Designing a minibinder against ZnuC

The surface that this binder covers on its target spans helices, strands and loops, mixing nonpolar patches with charged side chains and exposed backbone. The target is ZnuC from Spirochaetota, the ATP-binding protein of a high-affinity zinc uptake system.

Target sequence: MSQAAQNEAAMLRQTPSSLDFMDDKEHGVIVEPTLPHPPENVAIWCHDLAFRYREAEVFRNVSFHVHSGEFVVLTGKNGAGKSTLLKLVVGLLEPQQGQVLVFGVSPRRRIESIGYVPQHASFDPAFPIRVEDVVGMGRLSGLSYISKDQKRGDIEWAMEQAEVTDLRARPFSALSGGQRRRVLVARALVGHPRLLVLDEPTANMDIESENKFFEVLARIKKGATILIATHDSDFVSGLADTVLCVGQDSEHPHSVHRHAMEKAEDLPKDIYGSNMLRVRHDIELPDNACCEGKDP

The starting binder has 79 residues: MSEEEKENRAKLLAKAKKLVEDGEIEKSNRYVAAIIRYALYADGKEDMELAFKLFKYLKEYEKMTSEEARKRLMEILGV

A model of the two together, with the target as the first chain:
């Protein structure tokens, strides 16, 4: 249908390293846009996004943006489209209408700038892959010319950021769930991404493991934009700068809305951490509320 | 994994195979990296054995001649 017409123009601004693995003829040819986008302080730009699977429409007319350096929490019920939206942002799926840009170009042209932690990662328990090898698999940009010293340094750095250096030689299958999640964060970090996307990474963690995980994210936030999907729609980490709600109520199925947040001072500390924000679902913010100026 | 994701992975694999057959090893390596990345990022079942074999190939690639690299890739990809 018409999903590629405007996206084709935007996609032709892709960097050479991203374009080299996709034949332009077979990938719906990315044409240099005649209307440039001003991407400097916008990490994610979603405009009039429509997407459906063969059998089901997921999004229609979804627009939002995320500024560079933000910690953004994406909330919503399972099945409301959170994972689909994340896959569109990281380039595993293509919009049928509208566009998704990461730092001004299509996500497939920004593969090296995006780290992704999927909700599930399966490894054959009989396949004894070591933690350092799992992390190293994330350093696969189109630049096969990375020196051994640089790659080793990147792996060491990523493991330090995720606090898994002491696990480097252990089989991935031998780790606890919380340890595995932090290793997957290291894998996502090893390429020095500008955008880190996480799909419900603390599901099934106890509170102690979850607190440690968010301490890791707090460190990462200093150097990257973070988009994290979570299941709890009422309370989110105090790290959050913005909360986006996907299909939060029946009036907005297949939509994304920005909601206000406030400090939460009366929460049970044995269930929630001490630094939490309450999501105000009764206070929807306009699309440009995160901007000092006006939305471009 | 969705049908759309499976189709994208199949296209990458076919491109890598064709480039290896044509002797375009450096271009094929870029698709190899994309194949590994798709395996790491998919939220469905992953083919981690293939991804790991390709990862080890890429680690050792700079020590190989073009002929060795082509033969190794053909073996891994089943060409």
């Amino acid at each position: 249908m018409s999903q590629a017409a405007q996206n084709e123009a935007a996609m032709l601004r892709q960097t050479p390293s991203s374009l080299d693995f996709m034949d332009d003829k077979e990938h719906g040819v990315i044409v240099e846009p005649t209307l440039p986008h001003p991407p400097e302080n916008v990490a994610i730009w979603c405009h009039d996004l429509a997407f459906r699977y063969r059998e089901a429409e997921v999004f229609r007319n979804v627009s939002f943006h995320v500024h560079s350096g933000e910690f953004v929490v994406l909330t919503g019920k399972n099945g409301a489209g959170k994972s689909t939206l994340l896959k569109l942002v990281v380039g595993l799926l293509e919009p049928q209408q509208g566009q998704v840009l990461v730092f001004g170009v299509s996500p497939r042209r920004r593969i090296e700038s995006i780290g992704y932690v999927p909700q599930h990662a399966s490894f054959d328990p009989a396949f004894p892959i070591r933690v350092e090898d799992v992390v190293g698999m994330g350093r696969l940009s189109g630049l096969s010319y990375i020196s051994k010293d640089q790659k080793r340094g990147d792996i060491e750095w990523a493991m330090e950021q995720a606090e898994v250096t002491d696990l480097r030689a252990r089989p991935f299958s031998a780790l606890s769930g919380g340890q595995r999640r932090r290793v997957l964060v290291a894998r996502a970090l090893v390429g020095h991404p500008r955008l880190l996307v996480l799909d419900e990474p603390t599901a099934n963690m106890d509170i102690e493991s979850e607190n440690k995980f968010f301490e890791v994210l707090a460190r990462i936030k200093k150097g990257a934009t973070i988009l994290i999907a979570t299941h709890d729609s009422d309370f989110v980490s105090g790290l959050a700068d913005t909360v986006l709600c996907v299909g939060q109520d029946s009036e907005h199925p297949h939509s994304v809305h920005r909601h206000a947040m406030e400090k939460a001072e009366d929460l049970p500390k044995d269930i929630y951490g001490s630094n939490m924000l309450r999501v105000r679902h009764d206070i929807e913010l306009p699309d440009n509320a995160c901007c000092e100026g006006k939305d471009p | 994994m969705s049908e759309e994701e499976k189709e994208n992975r199949a296209k990458l694999l076919a491109k890598a195979k064709k480039l290896v057959e044509d002797g375009e090893i450096e271009k094929s390596n870029r698709y190899v990296a994309a194949i590994i990345r798709y395996a790491l990022y998919a939220d469905g079942k992953e083919d981690m054995e293939l991804a790991f074999k390709l990862f080890k190939y890429l680690k050792e690639y700079e020590k190989m001649t073009s002929e060795e690299a082509r033969k190794r890739l053909m073996e891994i990809l089943g060409v």

All structures and binding outcomes here are computed, not measured. Each mutant is made from the best design so far and compared with it. Target residues are labelled as such, and all others belong to the binder.

1. In helix 1, E4 lies against target Y53 and hydrogen-bonds to the backbone of target R54. In helix 3, F55 rests on target G136 and M137. Should we expect E4Q with F55Y to leave binding intact, or change it? Prediction: Change it, for the better, and both mutations are kept. Q4 shifts to target L93 and E94, hydrogen-bonding to the latter's backbone, while Y55 retains the old ring's contacts. A neutral amide may sit more comfortably beside the target's glutamate, but either mutation could be responsible.

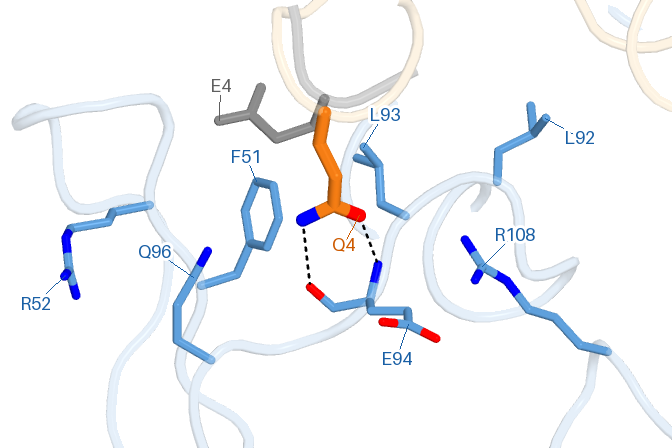
E4Q near target L93 and E94, with the old side chain gray, the new one orange and target residues blue. Throughout, dashed lines are the polar contacts of just the one model drawn; only those that persist from model to model count as bonds in the text.

2. E5 forms a salt bridge with target K87 and touches target L93, while N8 meets target M22. Would E5D with N8M compromise the binder's hold? Prediction: Yes, it likely would, so the pair is dropped. D5 has no stable partner, M8 only grazes target R108, and S2 and Q4 lose packing contacts. Aspartate may be too short to hold this end of helix 1 against the target.

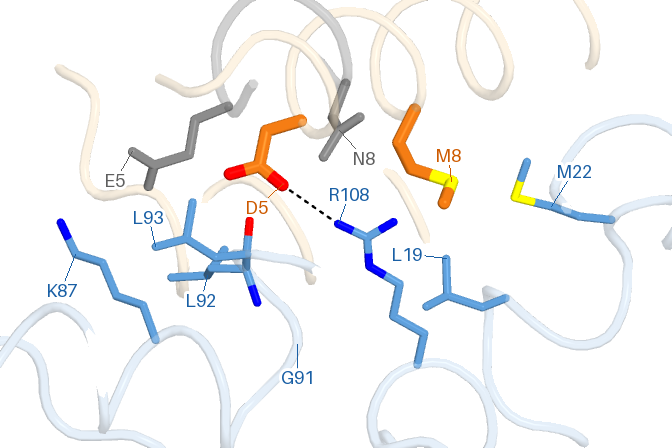
E5D and N8M, with target M22, K87, L93 and R108.

3. E5 thus keeps its salt bridge, while E26 in helix 2 has no lasting target contact. What happens to binding in the mutant with E5M and E26P? Prediction: It likely stays put, and neither is kept. M5 lies on target L92 and L93, and P26 brushes target E8. Nonpolar packing by a long side chain may make up for the lost charge pair.

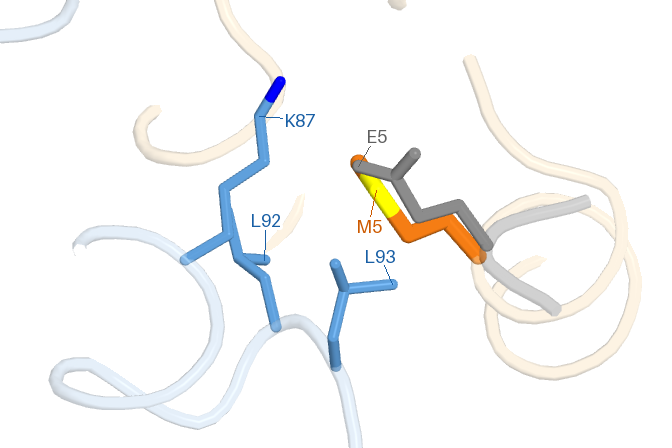
E5M beside target K87, L92 and L93.

4. R30 in helix 2 just reaches target L143, and K63 in helix 3 sits near the like-charged target K148. Should R30G with K63Q alter binding or leave it intact? Prediction: Leave it intact, so the best design so far stands. G30 skims target G142 and L143, and Q63 makes only slight contact with target K148. Both sites may be peripheral, or reduced repulsion may offset glycine's cost to the helix.

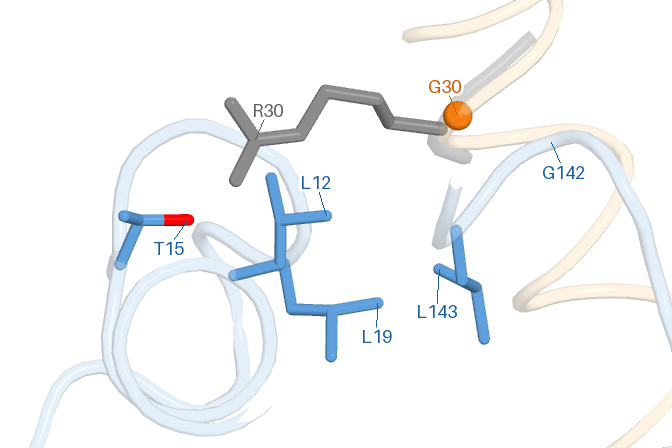
R30G near target L19, G142 and L143.

5. Neither Y61 in helix 3 nor M64 in the following loop steadily touches the target. Would Y61N with M64L loosen the binder's grip? Prediction: Unlikely; the grip probably stays the same, and the pair is set aside. The new residues also lack stable contacts, which plausibly explains the result.

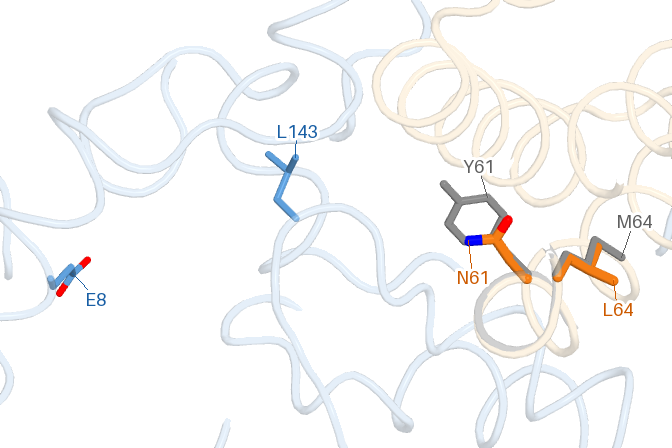
Y61N and M64L, with target E8 and L143.

6. Y41 in helix 2 sits against target V90, L92 and Y116, while D43 in the next loop lightly touches target H120 and S122. What happens to binding with Y41L and D43N? Prediction: It likely goes up, and both are carried forward. L41 keeps the same partners. N43 rests on target P118 and hydrogen-bonds to the backbone of target H120 and S122, as well as to that serine's side chain. Unlike aspartate, asparagine can donate side-chain hydrogen bonds, which probably suits this target loop, although leucine may also fit its patch better.

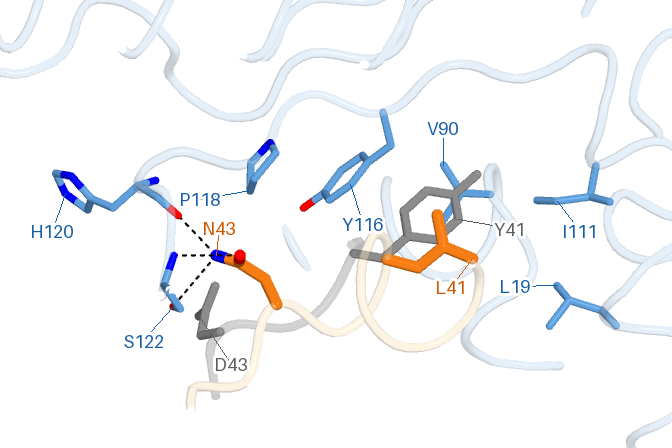
Y41L and D43N among target V90, Y116, P118, H120 and S122.

7. In helix 2, N29 has no steady partner, while L40 nestles against target M137 and R187. Should we expect N29T with L40W to preserve binding, or change it? Prediction: Change it, much for the worse, so both are discarded. T29 meets target L143. W40 stays by target R187 but trades target M137 for target Y116, and Y55 loses target L140. The bulky indole probably fits poorly in leucine's place.

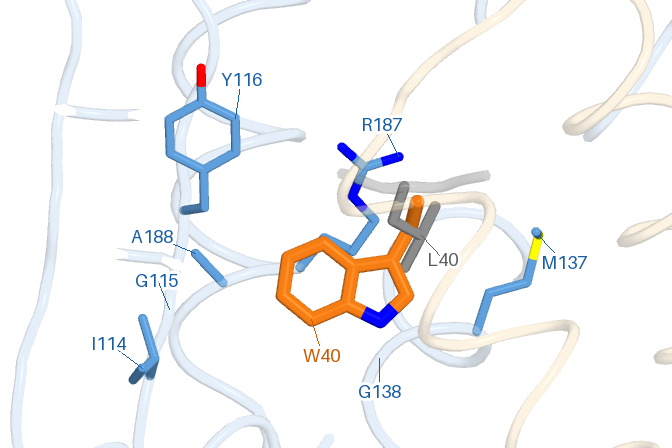
L40W with target Y116, M137 and R187.

8. A33 in helix 2 lies against target L140, G142 and L143, and A51 in helix 3 grazes target M137. Would A33E with A51I compromise the hold? Prediction: Yes, probably severely, and neither is kept. E33 retains only target L140, I51 still hardly reaches target M137, and N43 loses its bond to the backbone of target S122. A carboxylate seems ill suited to this nonpolar loop, though isoleucine could also crowd the binder's own helices.

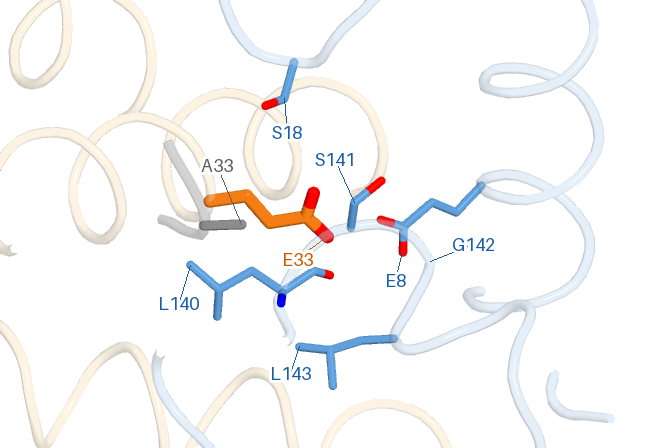
A33E beside target L140, G142 and L143.

9. L41 contacts target V90, L92 and Y116, and K45 in helix 3 touches target D124. How does binding respond to L41Y with K45R? Prediction: It likely goes down, so L41 and K45 stay. R45 keeps the same partner. Y41 adds contact with target I111 and a hydrogen bond to the backbone of target I114, but N43 loses its bond to the backbone of target S122. The larger ring may displace the neighbouring loop, although K45R cannot be ruled out.

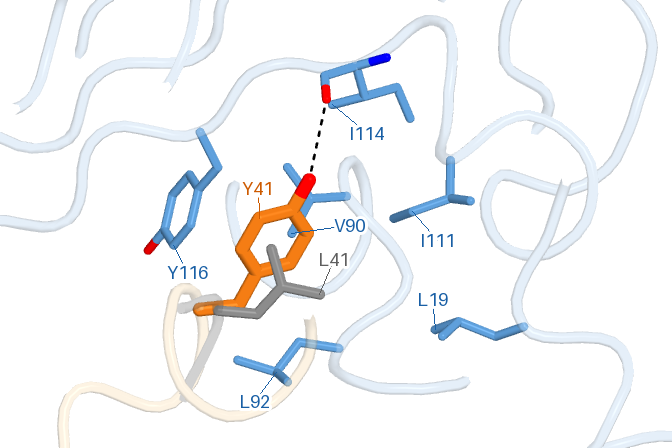
L41Y among target V90, L92, I111, I114 and Y116.

10. K11 in helix 1 makes no stable contact, whereas Y55 now covers target D133, G136, M137 and L140. Should K11L with Y55T leave binding as it is, or change it? Prediction: Change it, greatly for the worse, and the mutant is dropped. L11 reaches target L19, T55 keeps only target M137, and the binder shifts on the target. Threonine is probably too small to replace a ring that helps seat helix 3.

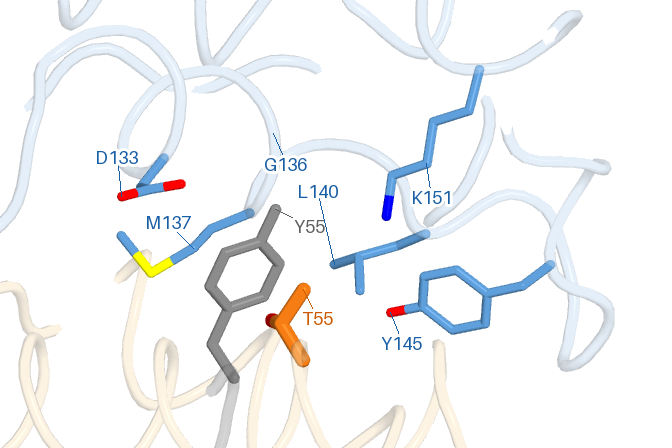
Y55T with target D133, G136, M137 and L140.

11. A34 in helix 2 brushes target L143, and L40 rests on target M137 and R187. Would A34S with L40A weaken the binder's hold? Prediction: Yes, likely by a lot, so neither is adopted. S34 skims target L19. A40 still touches target R187 and hydrogen-bonds to it through its own backbone, but loses target M137. Alanine may leave a gap where tryptophan is too large, suggesting a site suited to medium size, though each mutant carries a second mutation.

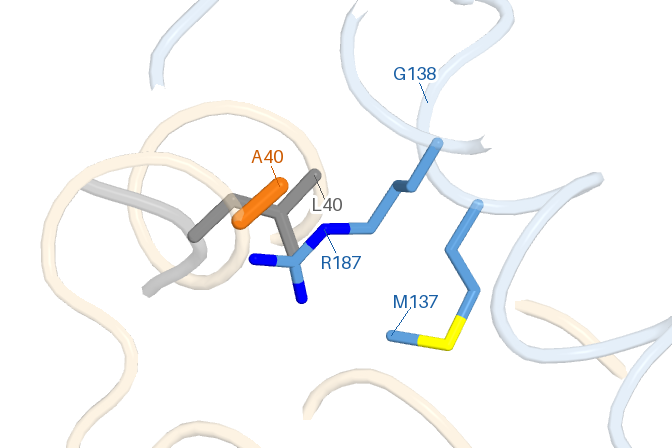
L40A beside target M137, G138 and R187.

12. E3 in helix 1 just reaches target R54, and F52 in helix 3 leans on target I129. What happens to binding with E3D and F52L? Prediction: It likely stays put, and the best design so far is unchanged. D3 forms a salt bridge with target R54, and L52 touches target F127, I129 and M137. These added contacts do not explain the flat result.

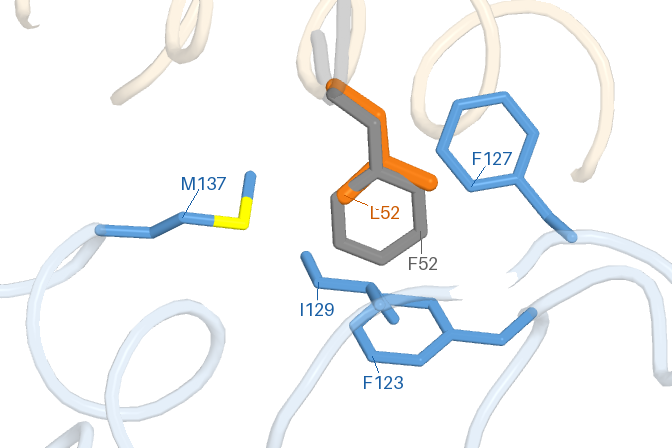
F52L among target F123, F127, I129 and M137.

13. F52 still leans on target I129, while K56, a helical turn away, has no steady partner. Should we expect F52I with K56M to leave binding intact, or change it? Prediction: Change it, for the better, and both are kept. I52 contacts target F123, F127, I129 and M137, and M56 lies on target I129 and D133. Together they probably cover this largely nonpolar patch more fully. Since the leucine mutant shows no predicted gain, isoleucine's shape, the methionine or both may matter.

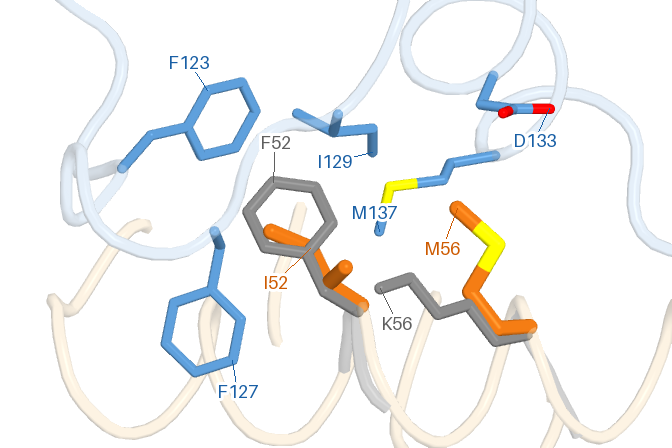
F52I and K56M with target F123, F127, I129, D133 and M137.

14. In helix 3, E49 touches target F127 near the like-charged target D124, and E62 forms a salt bridge with target K148. Would E49K with E62D compromise the hold? Prediction: Unlikely; it probably stays the same, and neither is kept. D62 preserves the salt bridge, while K49 has no lasting contact. Relief from repulsion may be cancelled by lost packing.

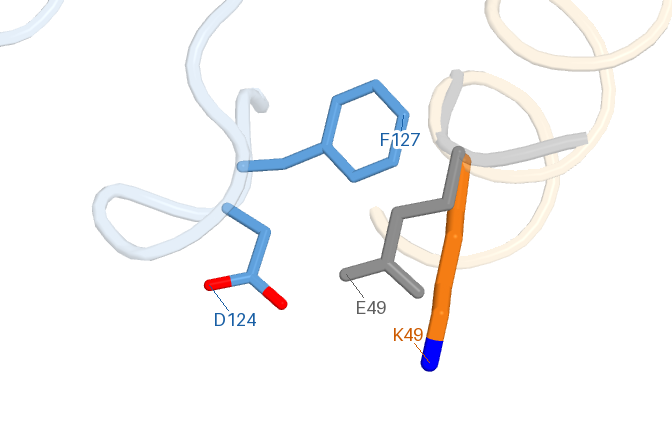
E49K near target D124 and F127.

The best design overall is mutant 13, which carries E4Q, Y41L, D43N, F52I, F55Y and K56M. It is predicted to bind far better than the start, and its interface is modelled with confidence.

Final sequence: MSEQEKENRAKLLAKAKKLVEDGEIEKSNRYVAAIIRYALLANGKEDMELAIKLYMYLKEYEKMTSEEARKRLMEILGV

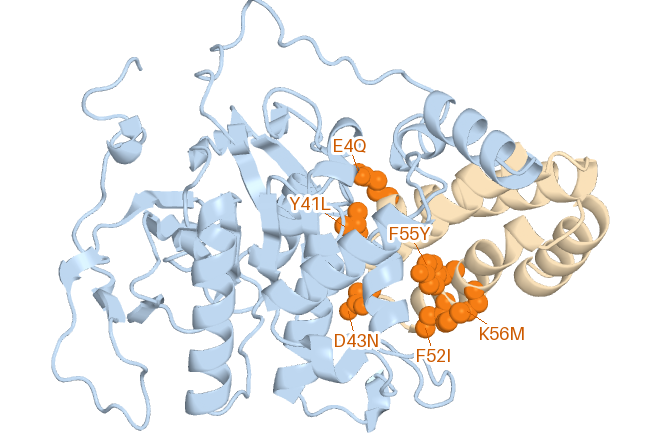
The final complex, with the target pale blue, the binder pale orange and side chains that differ from the start as orange spheres.

The predictions favor a nonpolar centre on helices 2 and 3, though paired mutations make each position's role an inference. They favor a small residue at 33 against target L140, leucine at 40 against target M137 and R187, and leucine at 41 on target V90, L92 and Y116. Helix 3 fares best with isoleucine at 52 and methionine at 56 around target I129, and an aromatic ring at 55 over target G136 and M137.

Around that centre, the predictions favor asparagine at 43 for hydrogen bonds to target H120 and S122, glutamine at 4 beside target E94, and a long side chain at 5. They argue against a very large or very small residue at 40, a negative charge at 33, and shortening 5 or 55. The charge changes tried at 49 and 63 bring no predicted gain, and extra contacts alone do not ensure one.